The target is FliJ, a helical protein of the bacterial flagellar export apparatus.

Target sequence: MNTLELLLRLAKIREDQAMANARRATGQVNQAQGFQRQVLDYAKDYENQIMEGAKTGTSVAFIQDANAFREKLLLSSAEISNQIKGLSVNSEQALKVAMQAKLRSQGLGKLVAKAHLEARKKLARAELAQLEDGYMARFNRNSGTENA

Starting minibinder sequence: DAEVERKIAEARARLGPEARREFDELVRRIRRLPPELRVQLPELAEIMHHQVERGASDESIERTFRRFAPEV

Modelled complex:
């Protein structure tokens, strides 16, 4: 394996590692966002329970407990928003690393392909020249024999 | 942290087999986060514990949990 092909192999490995890390980081953002969405939906259910309880004369203790927990859920959602910001920065950085690894792998791939193409062209020209030399040798041999 | 783990175990015991499997997966995904970013674990524990304290039925607890279960 020549040096250029070794570099391509290493670049492919690094690309695969960076892509896996980017997928993991993005999954963490998606999971946190989904969790936050459900926290907010759950808080809205408590809001609806409080409104219905007020209309139907539900105990004050029940309404106070429901509202206290609803407020706790809203504070938790704000805390999750801060974590999503941090996870998003990590995801964006992982995606940049993966893109750079992909571009390097693609660039090395083109160089390897170009080197292979040039090697094939050189071989084809050498084979053609060898055939031409054989033809000329036979032609000159026949010509030289007639003159000698 | 022991309190969170106790609440998680309490909530898990109230779930049926399929929901329990999904619960374990959600907890596992949260635990893969760095410790300082695992805010969802105490929240899940508190949400489920609050349902237990309200005297919610097993069906109601499972329905509440299903909202947080991963779809993927």

The site is a helical surface where FliJ's aromatic F35, Y42, Y46, F62 and F69 and aliphatic L73, I80 and L87 lie among polar residues. The 72-residue binder meets it mainly through helices 3 and 4. All structures and binding effects here are computed, and experiments might show otherwise. Each mutant is compared with the parent sequence, meaning the best design so far, and every substitution is in the binder.

Q: What does the charge reversal E36→R in helix 3 do?

A: Predicted affinity decreases sharply. E36 makes a backbone hydrogen bond with FliJ Q83, which arginine could in principle keep. The mutant cannot be placed reliably on the target, so contacts do not explain the result.

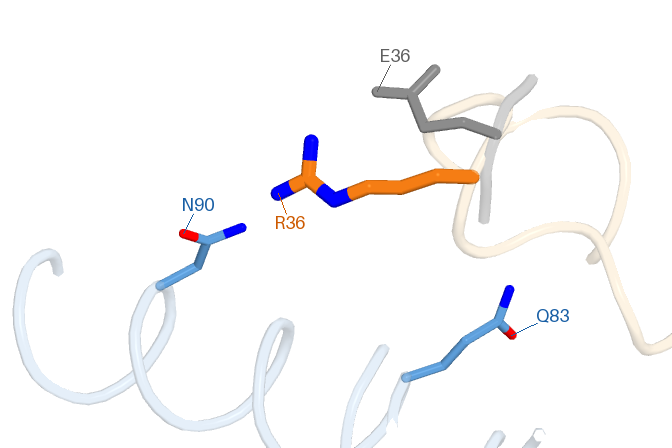
E36→R is overlaid on the parent pose, with the old side chain gray, the new one orange and FliJ Q83 and N90 blue. These views use one predicted model apiece and draw its polar contacts as dashes; the text goes by what most predictions agree on, which may be fewer bonds.

Q: How do E43→A and R54→W, both in helix 3, fare together?

A: This mutant is predicted to bind more weakly. E43 touches FliJ F35 and hydrogen-bonds to S76, while R54 lies against Y46 and F62 and hydrogen-bonds to Y46 and Q49. The new pose is uncertain, and either alanine's short reach or tryptophan's rigid bulk could be responsible.

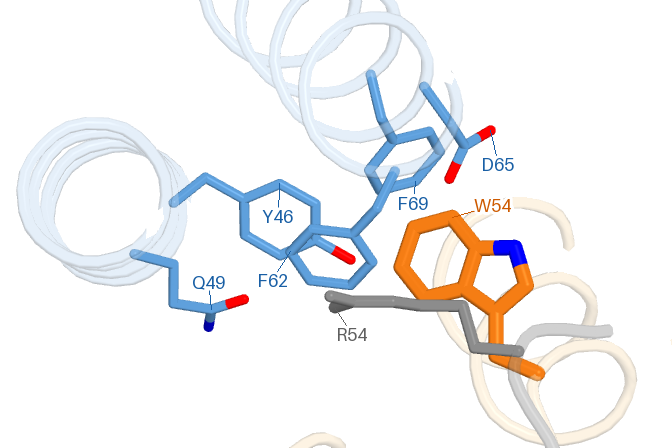
R54→W is overlaid on the parent pose near FliJ Y46, Q49 and F62.

Q: What if I47→Y and H50→F are made in the same helix?

A: The predicted loss is large, and no dependable pose emerges. I47 nestles among FliJ Y42, F69 and L73, where tyrosine may be too big. H50 hydrogen-bonds to FliJ Y46 and D65, which a phenylalanine ring cannot do. Their effects cannot be separated here.

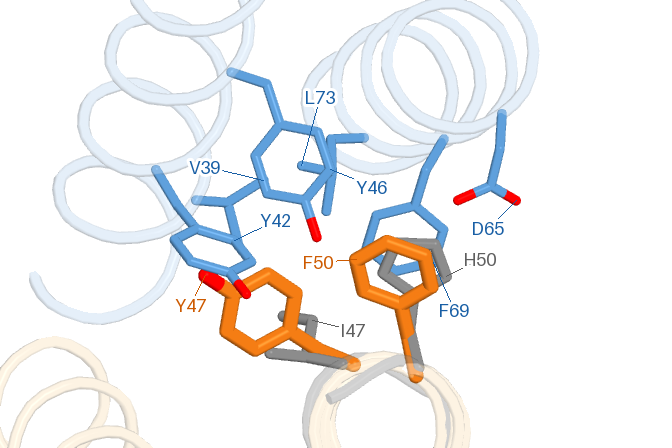
I47→Y and H50→F are superimposed on the parent pose beside FliJ Y42, Y46, D65, F69 and L73.

Q: And H50→R alone?

A: Much weaker binding is predicted. Besides forming hydrogen bonds, histidine rests against FliJ Y46 and F69. Arginine's placement is unresolved, but its long, flexible chain probably cannot match the fit of a compact polar ring.

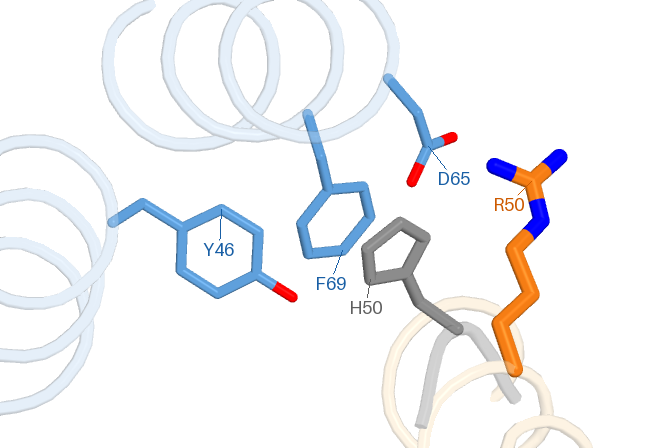
H50→R is laid onto the parent pose with FliJ Y46, D65 and F69.

Q: What follows from Q40→M in helix 3?

A: Predicted affinity falls steeply. Q40 lies against FliJ F35, seemingly a suitable neighbour for methionine, yet the mutant has no well-defined pose. Glutamine's polar amide may matter, though this contact alone does not show why.

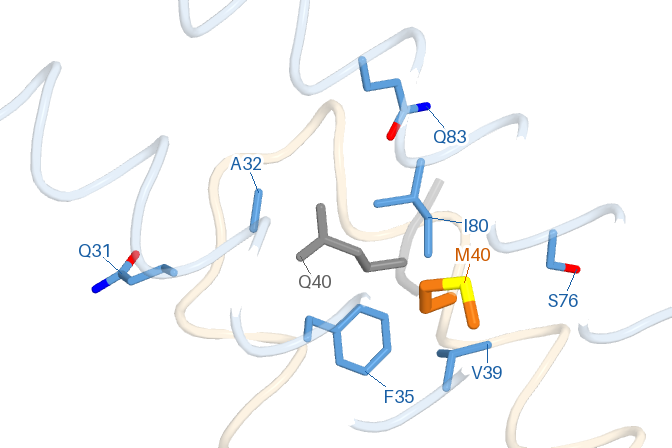
Q40→M is shown with FliJ residues including Q31, F35 and I80.

Q: How does E43→N combine with T64→Y in helix 4?

A: The pair brings a large predicted loss, leaving the binding geometry unclear. Asparagine is shorter than glutamate and still polar beside FliJ F35, while tyrosine may crowd the spot where T64 meets FliJ Y42. Either could contribute.

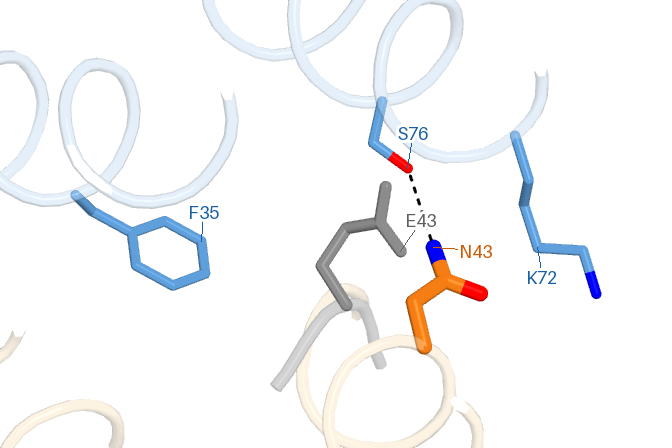
E43→N appears beside FliJ F35, K72 and S76.

Q: What about Q40→Y with R54→K?

A: The mutant is predicted to bind far more weakly, and its contacts cannot be assigned. Tyrosine adds bulk where Q40 meets FliJ F35. Lysine keeps arginine's charge but lacks the branched end that probably suits FliJ Y46 and Q49. Neither substitution is tested alone.

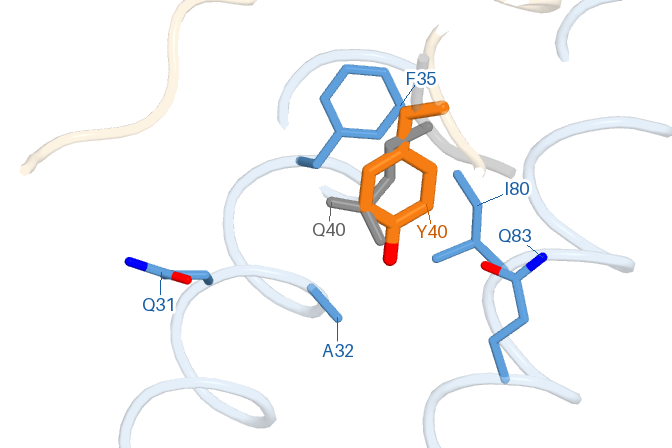
Q40→Y is drawn with FliJ Q31, A32, F35, I80 and Q83.

Q: What happens with L37→A and Q40→P in helix 3?

A: Predicted affinity decreases greatly, with no trustworthy pose. Alanine trims the leucine that touches FliJ L87, and proline, lacking a backbone hydrogen-bond donor, may distort the helix beside FliJ F35. The starting design remains the parent sequence.

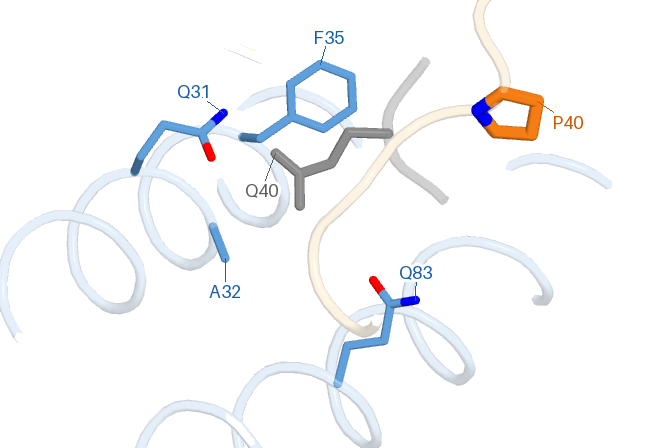
Q40→P is overlaid on the parent pose near FliJ Q31, A32, F35 and Q83.

Q: What does E43→I do alone?

A: This mutant is predicted to bind much more tightly. Isoleucine gives up the hydrogen bond to FliJ S76, still touches F35 and S76, and also reaches I80. The patch appears to prefer a substantial nonpolar side chain to a charge that is costly to bury; neither alanine nor asparagine offers one. The mutant becomes the parent sequence.

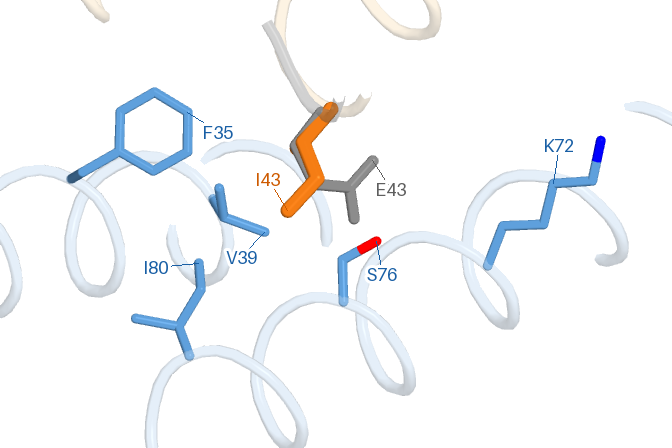
E43→I is shown among FliJ F35, V39, K72, S76 and I80.

Q: How do E62→I and F65→L in helix 4 fare?

A: Predicted affinity increases, and both are carried forward. Neither position touches FliJ consistently before or after, so contacts give no explanation. An effect on the binder's own packing is possible.

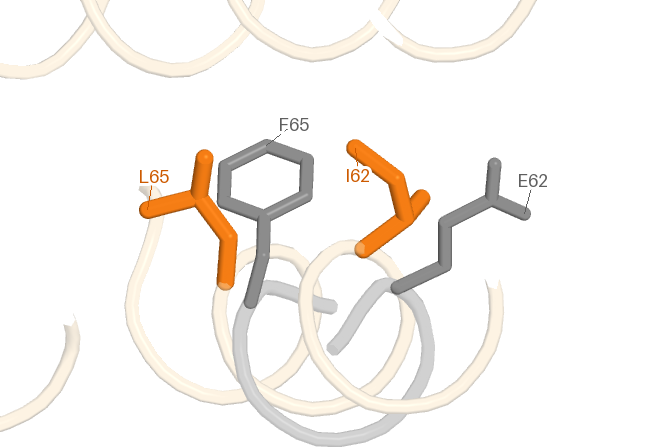
E62→I and F65→L are shown with no FliJ residue near enough to draw.

Q: What does Q40→P do by itself in this background?

A: It causes a large predicted loss. In the current parent sequence, Q40 hydrogen-bonds to FliJ Q31 as well as touching F35. Proline keeps only the F35 contact, suggesting that the amide, a regular helical backbone or both matter here.

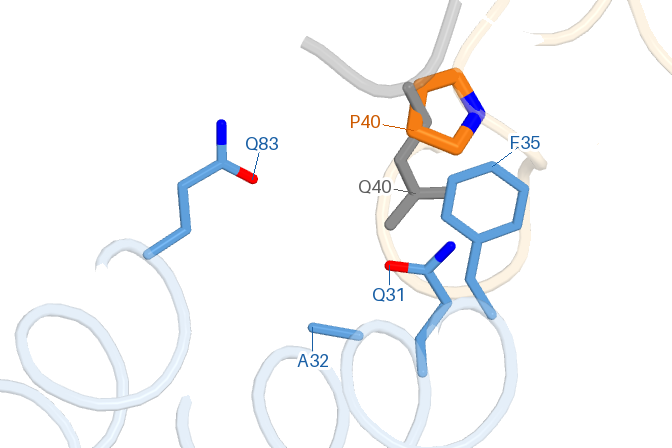
Q40→P appears with FliJ Q31, A32, F35 and Q83.

Q: What comes of V39→F with L44→V in helix 3?

A: Together they give a predicted gain and join the parent sequence. Binder V39 touches FliJ E79 and Q83, whereas phenylalanine meets I80 and Q83. Position 44 stays against FliJ F35 despite shrinking. Covering nonpolar I80 plausibly helps, but the credit belongs to the pair.

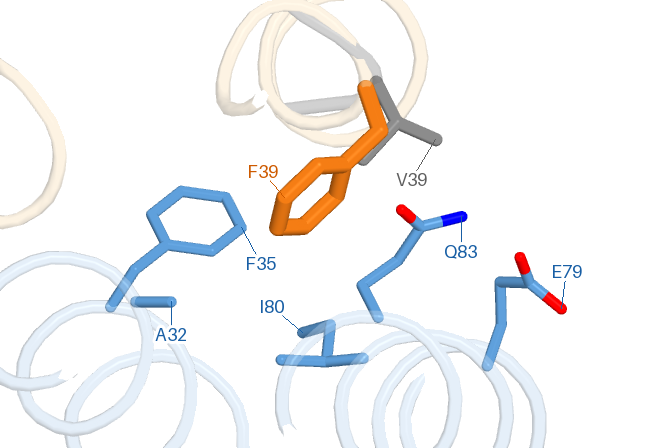
V39→F is drawn near FliJ F35, E79, I80 and Q83.

Q: What is the effect of T64→W in helix 4?

A: Predicted affinity decreases. Tryptophan touches FliJ Y42 as threonine does, but binder R67 and F68 no longer rest on that ring, suggesting that the bulk displaces them. Elsewhere, binder E36 leaves FliJ L87, while E46 gains packing against FliJ K72.

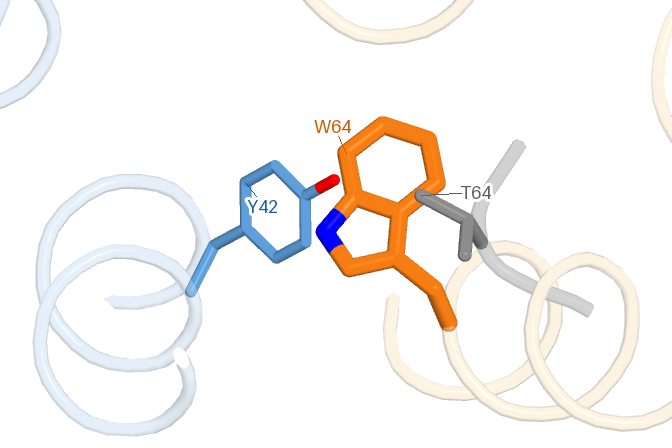
T64→W is shown beside FliJ Y42.

Q: How does L37→Y fare alongside H50→F?

A: Far weaker binding is predicted. Tyrosine keeps leucine's contacts with FliJ Q28 and Q31, adding hydrogen bonds to Q31 and the backbone of G27 and Q28. Phenylalanine retains FliJ F69 but loses Y46 and D65. Binder R67 and E71 gain contacts, yet Q40 loses its bond to Q31, and R54 its packing against Y46 and bond to Q49. The disrupted polar network may outweigh the additions, though neither substitution is isolated.

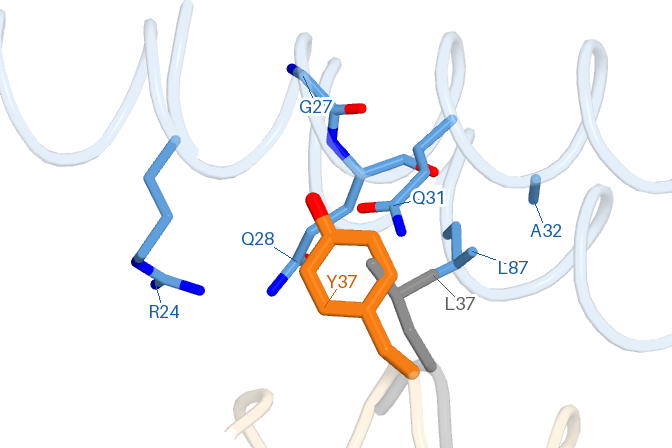
L37→Y appears with FliJ residues including G27, Q28 and Q31.

Q: What about E36→F?

A: The result is a predicted loss. E36 now lies against FliJ Q28 and L87, and phenylalanine keeps only L87, although binder F39 gains contact with FliJ F35. Given the arginine result too, glutamate may better suit this partly polar edge.

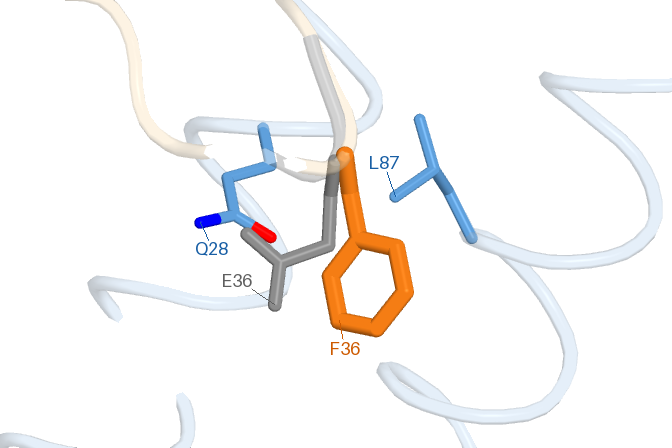
E36→F is drawn with FliJ Q28 and L87.

Q: What do F39→R and I47→L do together?

A: Predicted affinity drops sharply. Arginine loses FliJ I80 and only grazes Q83, while leucine keeps Y42 and F69 but misses L73. Binder H50 also loses its bond to FliJ D65, although L33 and E36 gain contacts. Poorer nonpolar packing at either substituted position is a plausible cause.

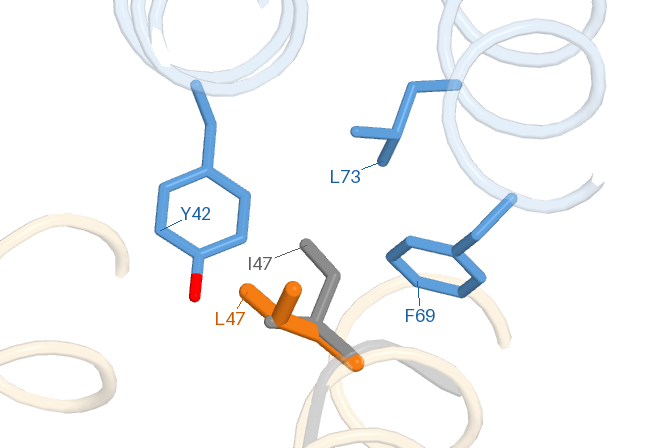
I47→L is shown among FliJ Y42, F69 and L73.

The best design of the series carries V39→F, E43→I, L44→V, E62→I and F65→L. It has a confidently modelled interface and is predicted to bind much more tightly than the start.

Final sequence: DAEVERKIAEARARLGPEARREFDELVRRIRRLPPELRFQLPIVAEIMHHQVERGASDESIIRTLRRFAPEV

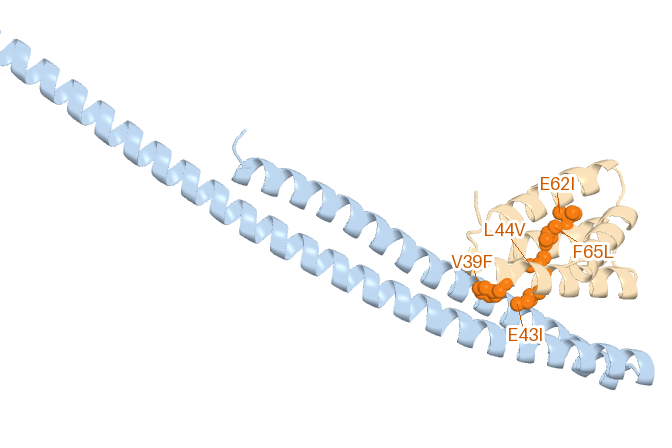
The final complex shows FliJ in pale blue and the binder in pale orange, with side chains that differ from the start as orange spheres.

Against FliJ, the predictions favor a nonpolar face on binder helix 3. The clearest case is isoleucine at 43, against target F35, S76 and I80. Around it, binder F39 covers I80, V44 meets F35, and I47 fits among Y42, F69 and L73. On helix 4, a small residue at 64 appears to leave room for R67 and F68 against target Y42. Binder F39 and V44 are supported only as a pair, as are I62 and L65 outside the interface.

The predictions also favor keeping the binder's polar residues: E36 near target Q28, Q40 bonded to Q31, H50 to Y46 and D65, and, on less direct evidence, R54 to Y46 and Q49. Salt bridges from binder E46 and R67 to target K72 and D45, and Q51's bond to Y42, are modelled but untested. The changes to avoid are proline within helix 3, charge or polarity at 43, large rings at 64, and trading well-placed hydrogen-bonding groups for nonpolar bulk.